# Nanobody recognition of MreB

The target is the rod shape-determining protein MreB from Pseudomonadales.

Target sequence: MRKALTVELYVKVATDTFRISLLSEPGREQSFRSTEVFTTRRLLVGEFSIAENCLKKAIASVVGKSLIPKSVAVVIHPEEMVDGGLSQVEERIYRELCYGAGARKVALWVGKDLSPSELRKLLDKV

Starting nanobody, numbered sequentially along the chain: EVQLVESGGGVVQPGGSLRLSCVASRITRSLSIMAWYRQTPGNQRDWLATIIGPTRKFYADSVKGRFTVSRDNAKNTVYLQMNSLRPEDTALYYCRDDGNGYWGQGTLVTVSS

All structures and binding effects described here come from computation, not measurement.

## Glycine 99 to glutamine

With glycine 99 changed to glutamine, the predicted interaction loses much of its strength against the parent, here the starting nanobody. Gly99, in CDR3, hydrogen bonds through its backbone to target Thr40, whereas the variant cannot be placed reliably on MreB. A long side chain may not fit here.

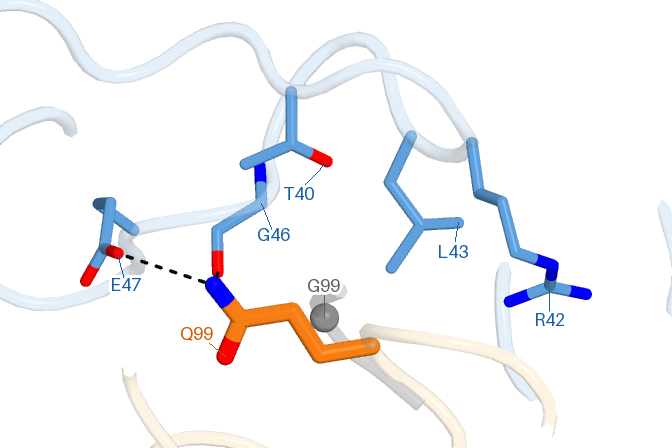
Glycine 99 (old residue, gray) to glutamine (new, orange), with target residues including Thr40, Leu43 and Gly46 in blue. Throughout, dashed lines are the polar contacts of just the one model drawn; the text goes by what most predictions agree on, which may be fewer bonds.

## Glycine 99 to asparagine and glycine 101 to alanine

The computed outcome for glycine 99 to asparagine with glycine 101 to alanine is a large loss. The parent's Gly99 bonds to target Thr40 and its Gly101 grazes target Arg42, but the variant has no dependable binding geometry. Crowding at position 99 is plausible, although either mutation could be responsible.

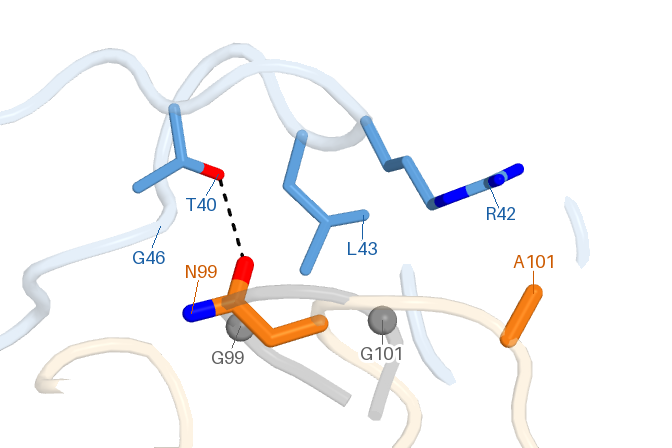
Glycine 99 to asparagine and glycine 101 to alanine, with target Thr40, Arg42, Leu43 and Gly46.

## Aspartate 98 to phenylalanine

Predicted affinity increases when aspartate 98 becomes phenylalanine. In CDR3, Asp98 only brushes target Arg42, Leu43 and Val89. Phe98 settles against target Leu43, Val89, Glu90 and Ile93, and its backbone hydrogen bonds to Arg42. This largely nonpolar patch probably suits a ring better than a carboxylate, which is costly to remove from water. The variant becomes the parent.

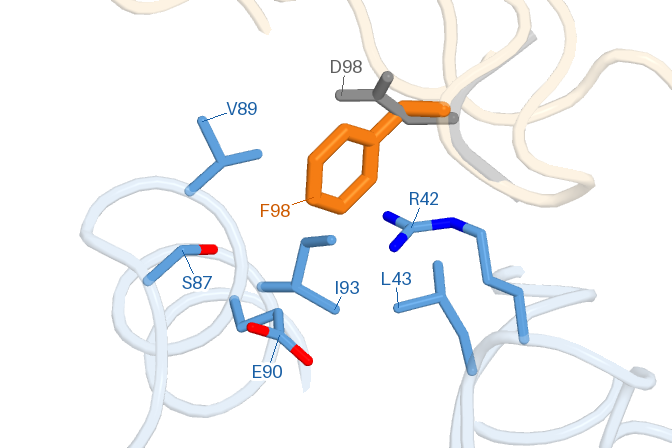
Aspartate 98 to phenylalanine, with target Leu43, Val89, Glu90 and Ile93.

## Asparagine 100 to aspartate and glycine 101 to leucine

As a result of asparagine 100 to aspartate and glycine 101 to leucine, modelled affinity falls. Asp100, like the asparagine, lies loosely by target Thr40 and Arg42, and it also skims Arg41 without forming a salt bridge. Leu101 makes fuller contact with target Arg42, but binder Ser30 loses its hydrogen bond to target Glu47. The new packing apparently fails to repay the costs, and neither mutation is kept.

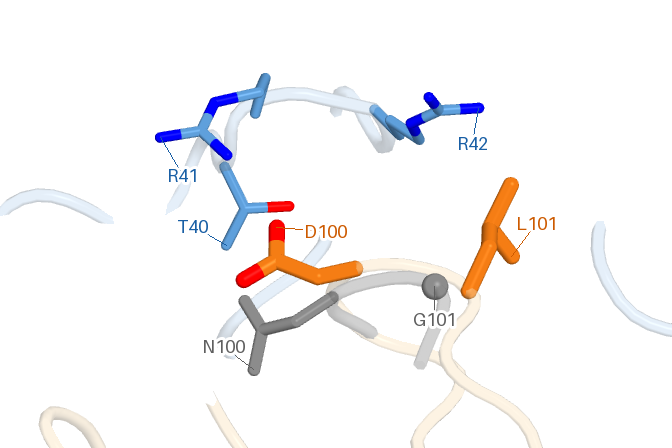
Asparagine 100 to aspartate and glycine 101 to leucine, beside target Thr40, Arg41 and Arg42.

## Serine 32 to asparagine

For predicted binding, serine 32 to asparagine is roughly neutral. Ser32, in CDR1, hydrogen bonds to the backbone of target Phe48, while Asn32 makes only glancing contact with target Gly46, Glu47 and Phe48. That bond seems to contribute little net strength in this setting. The parent keeps its serine.

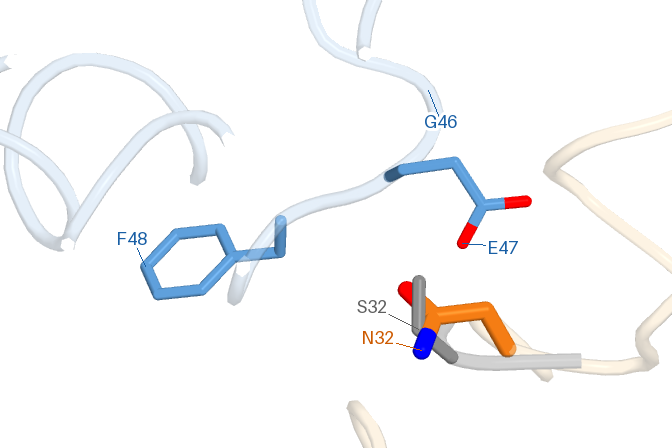
Serine 32 to asparagine, beside target Gly46, Glu47 and Phe48.

## Arginine 56 to lysine and phenylalanine 98 to arginine

Arginine 56 to lysine with phenylalanine 98 to arginine produces far looser predicted binding. In the parent, Arg56 of CDR2 rests on target Phe48 and forms salt bridges with target Glu52 and Glu96, while Phe98 covers the nonpolar patch. The variant yields no trustworthy complex. Placing a charge on that patch and shortening the reach to the glutamates could both hurt, but their effects cannot be separated.

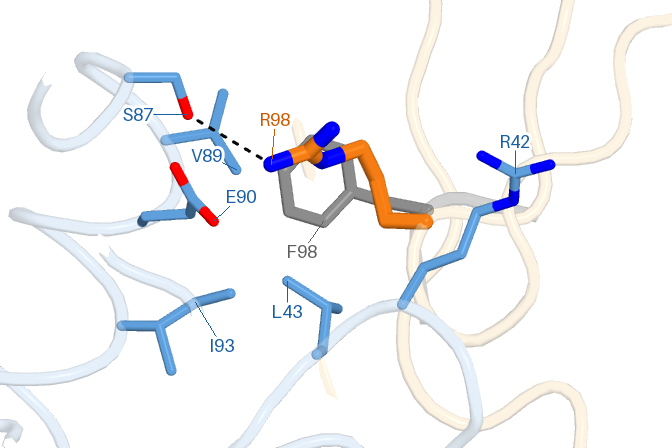
Phenylalanine 98 to arginine, with target Leu43, Val89, Glu90 and Ile93.

## Arginine 56 to histidine

The modelled interaction of the arginine 56 to histidine variant loses strength against the parent. His56 still lies against target Phe48, but a hydrogen bond to target Glu52 replaces the salt bridges to Glu52 and Glu96. Shorter and mostly uncharged, histidine is probably a poorer partner for this acidic site.

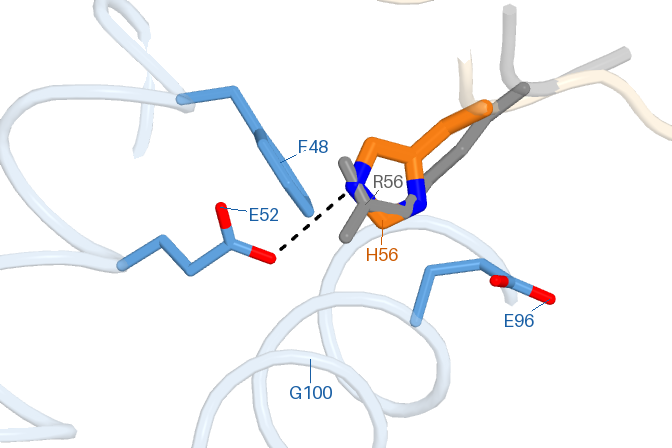
Arginine 56 to histidine, with target Phe48, Glu52 and Glu96.

## Glycine 99 to serine

The predicted outcome for glycine 99 to serine, relative to the parent, is a gain. Ser99 preserves the backbone hydrogen bond to target Thr40, and it also nestles against target Gly46 and bonds to that residue's backbone. A small hydroxyl-bearing side chain appears to fit where glutamine does not. Ser99 joins Phe98 in the parent.

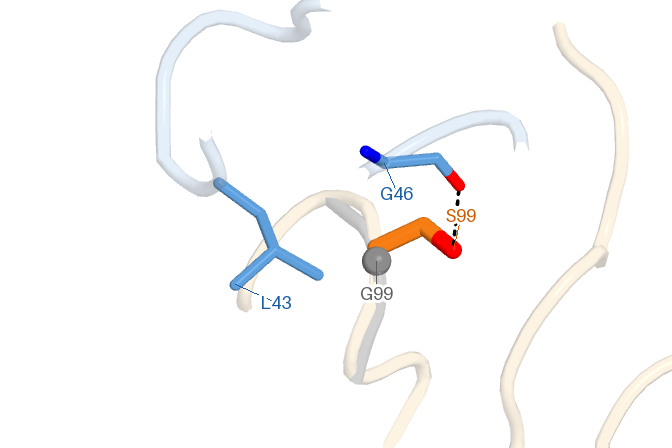
Glycine 99 to serine, beside target Leu43 and Gly46.

## Serine 99 to asparagine

Computed affinity decreases sharply when serine 99 becomes asparagine. Asn99 still bonds to the backbone of target Gly46, but gives up the close packing there and the bond to target Thr40. Binder Ser32 also loses its bond to target Phe48. The larger amide may push the neighbouring loops out of alignment.

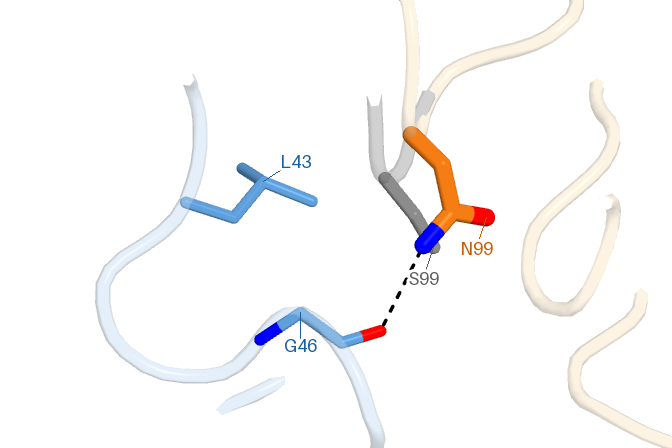
Serine 99 to asparagine, beside target Leu43 and Gly46.

## Serine 32 to asparagine alongside Ser99

As a result of serine 32 to asparagine in the Ser99 parent, much of the predicted affinity is lost. Both side chains hydrogen bond to the backbone of target Phe48, so the contacts do not explain the drop. The same mutation is neutral alongside Gly99, which suggests that a result need not transfer between parents.

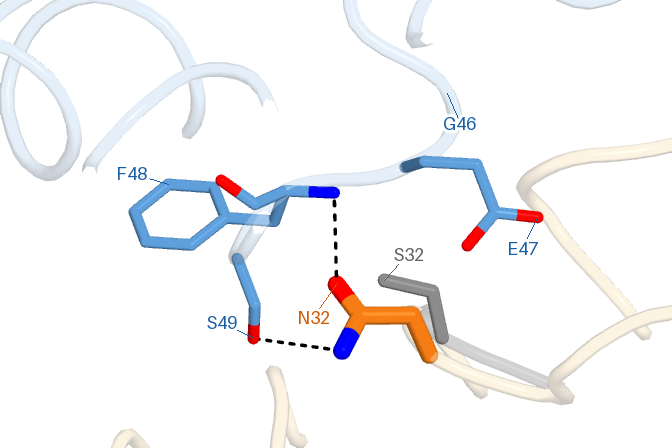
Serine 32 to asparagine, with target Gly46, Glu47, Phe48 and Ser49.

## Arginine 29 to lysine and glycine 53 to threonine

For modelled binding, arginine 29 to lysine with glycine 53 to threonine is beneficial. Neither residue at CDR1 position 29 holds a lasting contact with MreB. In CDR2, Gly53 has none either, and Thr53 only grazes target Ser49.

Elsewhere, binder Ile52 gains contact with target Glu96, and binder Asn100 rests against target Arg41 and bonds to its backbone. Binder Ser30 and Ser32 lose their respective bonds to target Glu47 and Phe48. The benefit may be an indirect resettling of the loops, and cannot be assigned to either mutation. Both pass into the parent.

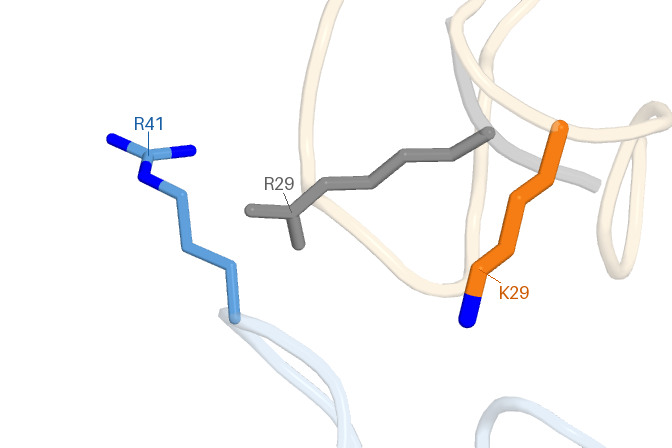
Arginine 29 to lysine, shown with target Arg41.

## Threonine 50 to arginine and arginine 56 to tryptophan

Threonine 50 to arginine with arginine 56 to tryptophan produces much looser computed binding. In the parent's CDR2, Thr50 touches target Val89 and Arg56 pairs with target Glu52 and Glu96. No reliable arrangement emerges for the variant. A bulky charge beside the valine and a neutral ring beside the glutamates are both plausible causes.

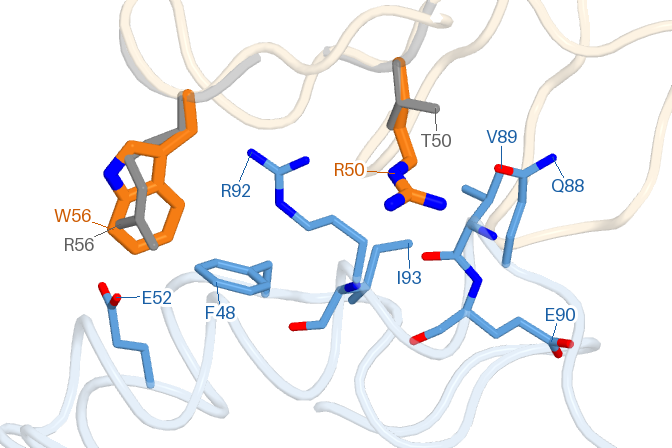
Threonine 50 to arginine and arginine 56 to tryptophan, overlaid on the parent's pose, with target Phe48, Glu52 and Val89.

## Isoleucine 33 to phenylalanine and asparagine 100 to glutamate

With isoleucine 33 to phenylalanine and asparagine 100 to glutamate, the predicted interaction loses a great deal of strength. Ile33, in CDR1, contacts target Phe48 and Ile93, and Phe33 extends this to Leu43, Val45 and Gly46. Glu100 forms a salt bridge with target Arg41 in place of the asparagine's packing and its bond to that residue's backbone. Binder Ser32 gains a bond to target Gly46.

However, binder Thr50 leaves target Val89, and binder Ser99 loses its packing against target Thr40 and a backbone bond to target Arg42. The new contacts may come at the expense of overall fit.

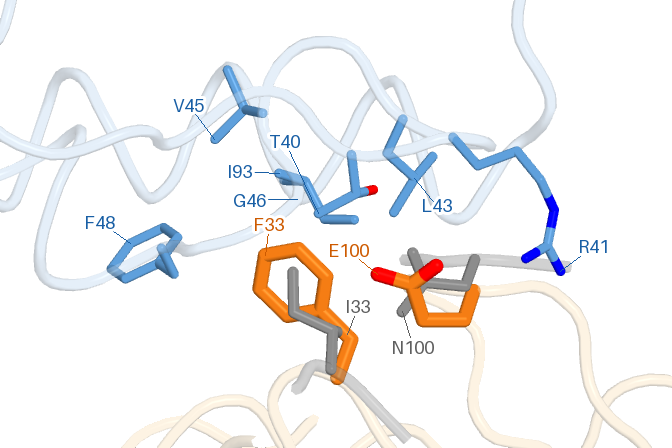
Isoleucine 33 to phenylalanine and asparagine 100 to glutamate, with target Arg41, Leu43, Phe48 and Ile93.

## Phenylalanine 98 to glutamate

Against the parent, the expected binding outcome for phenylalanine 98 to glutamate is a loss. The ring spans target Val89, Glu90 and Ile93, whereas Glu98 reaches only Val89. Binder Thr50 also parts from that valine, and binder Asn100 loses its bond to the backbone of target Arg41. As with aspartate, an acid seems ill suited to a nonpolar patch bordered by a glutamate.

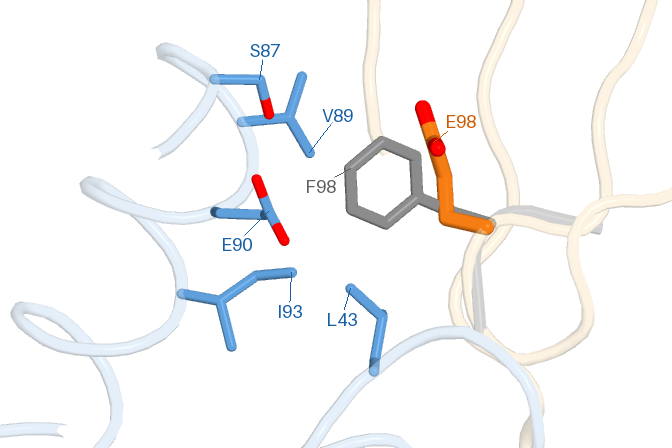
Phenylalanine 98 to glutamate, with target Val89, Glu90 and Ile93.

## Serine 32 to glycine and serine 99 to asparagine

Predicted affinity decreases with serine 32 to glycine and serine 99 to asparagine. Gly32 lacks the hydrogen bond that Ser32 now makes to target Glu47. Asn99 retains the contacts with target Thr40 and Gly46, but its backbone pairing shifts from target Arg42 and Leu43 to Arg41 and Arg42. Binder Phe98 loses touch with target Glu90, and binder Asn100 no longer bonds to the Arg41 backbone. Asparagine may again displace CDR3, though the glycine could contribute to the loss.

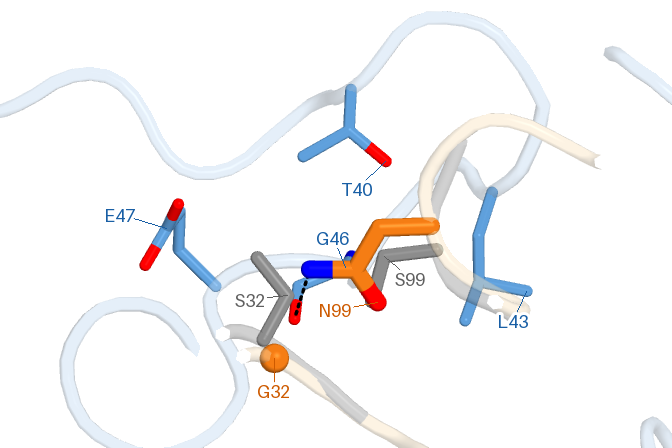
Serine 32 to glycine and serine 99 to asparagine, with target Thr40, Leu43, Gly46 and Glu47.

## Arginine 56 to tyrosine

As a result of arginine 56 to tyrosine, computed affinity drops steeply. Tyr56 leans on target Glu96, without the arginine's salt bridges, its bond to the Glu96 backbone or its contact with target Phe48. Binder Ile33 also separates from Phe48, and binder Ile52 from Glu96. Together with the histidine result, this points to a preference for a long, positive side chain.

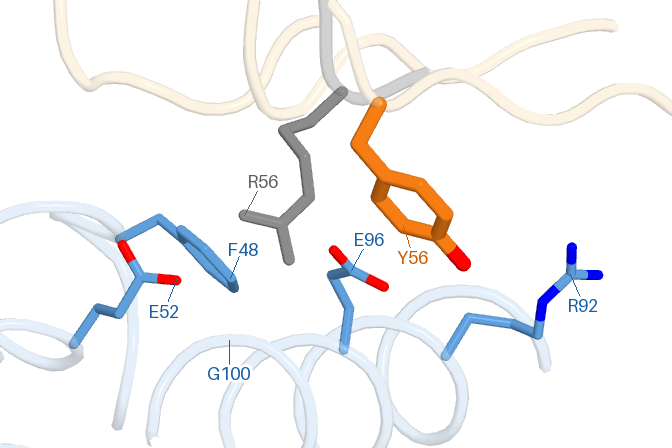
Arginine 56 to tyrosine, with target Phe48, Glu52, Arg92 and Glu96.

## Asparagine 100 to serine

For predicted binding, asparagine 100 to serine is strongly detrimental. Asn100 holds target Arg41 through hydrogen bonds and packing, while Ser100 offers only a bond from its backbone to target Arg42. Binder Ser99 loses its backbone pairing with target Leu43, and binder Tyr102 comes away from Arg41. The amide probably helps to seat this whole stretch of CDR3.

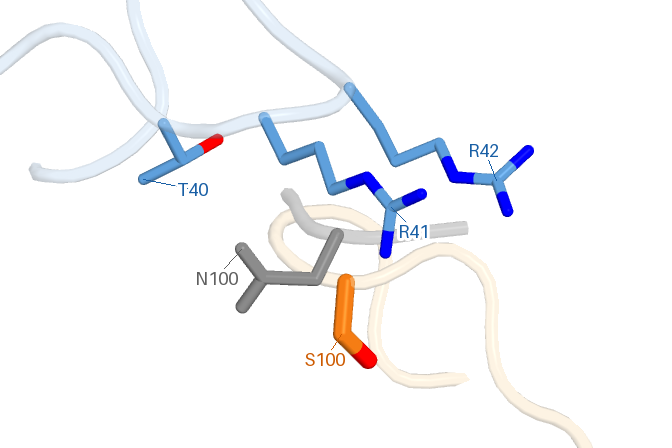
Asparagine 100 to serine, beside target Thr40, Arg41 and Arg42.

## Threonine 50 to serine and arginine 56 to glutamate

Threonine 50 to serine with arginine 56 to glutamate produces far looser modelled binding than the parent's. Ser50 removes a methyl group from a residue that contacts target Val89, and Glu56 would face like charges at target Glu52 and Glu96. Repulsion is a reasonable inference, but the variant's placement is uncertain and neither mutation is tested alone.

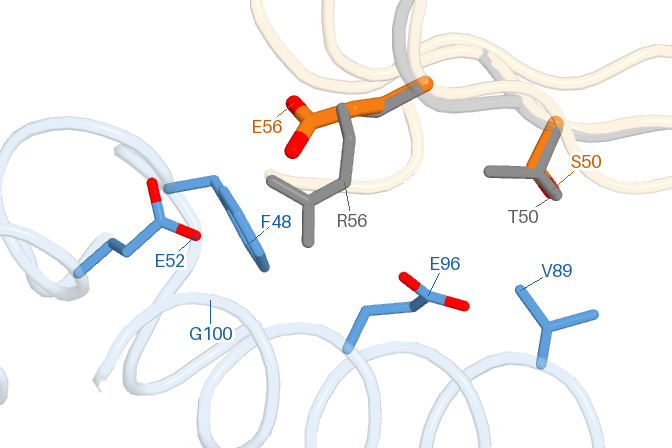
Threonine 50 to serine and arginine 56 to glutamate, overlaid on the parent's pose, with target Glu52, Val89 and Glu96.

## The resulting nanobody and its interface

The best design carries arginine 29 to lysine, glycine 53 to threonine, aspartate 98 to phenylalanine and glycine 99 to serine. It is predicted to bind far better than the starting nanobody, and its interface is modelled with confidence.

Final sequence: EVQLVESGGGVVQPGGSLRLSCVASRITKSLSIMAWYRQTPGNQRDWLATIITPTRKFYADSVKGRFTVSRDNAKNTVYLQMNSLRPEDTALYYCRDFSNGYWGQGTLVTVSS

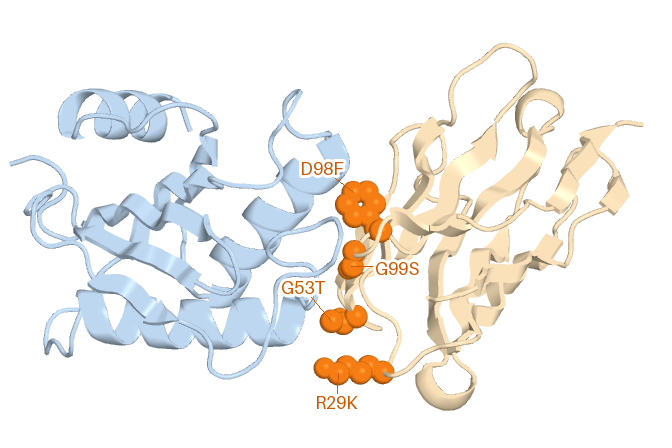
The final complex, with MreB in pale blue, the nanobody in pale orange and side chains that differ from the start as orange spheres.

Against the target's helices, the predictions favor nonpolar cover. Phenylalanine at binder position 98 suits target Val89 and Ile93, while binder Ile33, Trp47, Thr50, Ile52 and Phe58 cover the surface around target Phe48 and Val89. At binder position 56 they favor arginine, which can lie on target Phe48 while pairing with Glu52 and Glu96.

Along the target loop from Thr40 to Gly46, they favor compact polar residues that bond to the backbone: serine at binder position 99 and asparagine at 100. Binder Lys29 and Thr53 are supported only as a pair. In the binder, the predictions argue against charge at 98, side chains larger than serine at 99, replacement of Arg56 or Asn100, and added bulk that gains local contacts while existing ones are lost.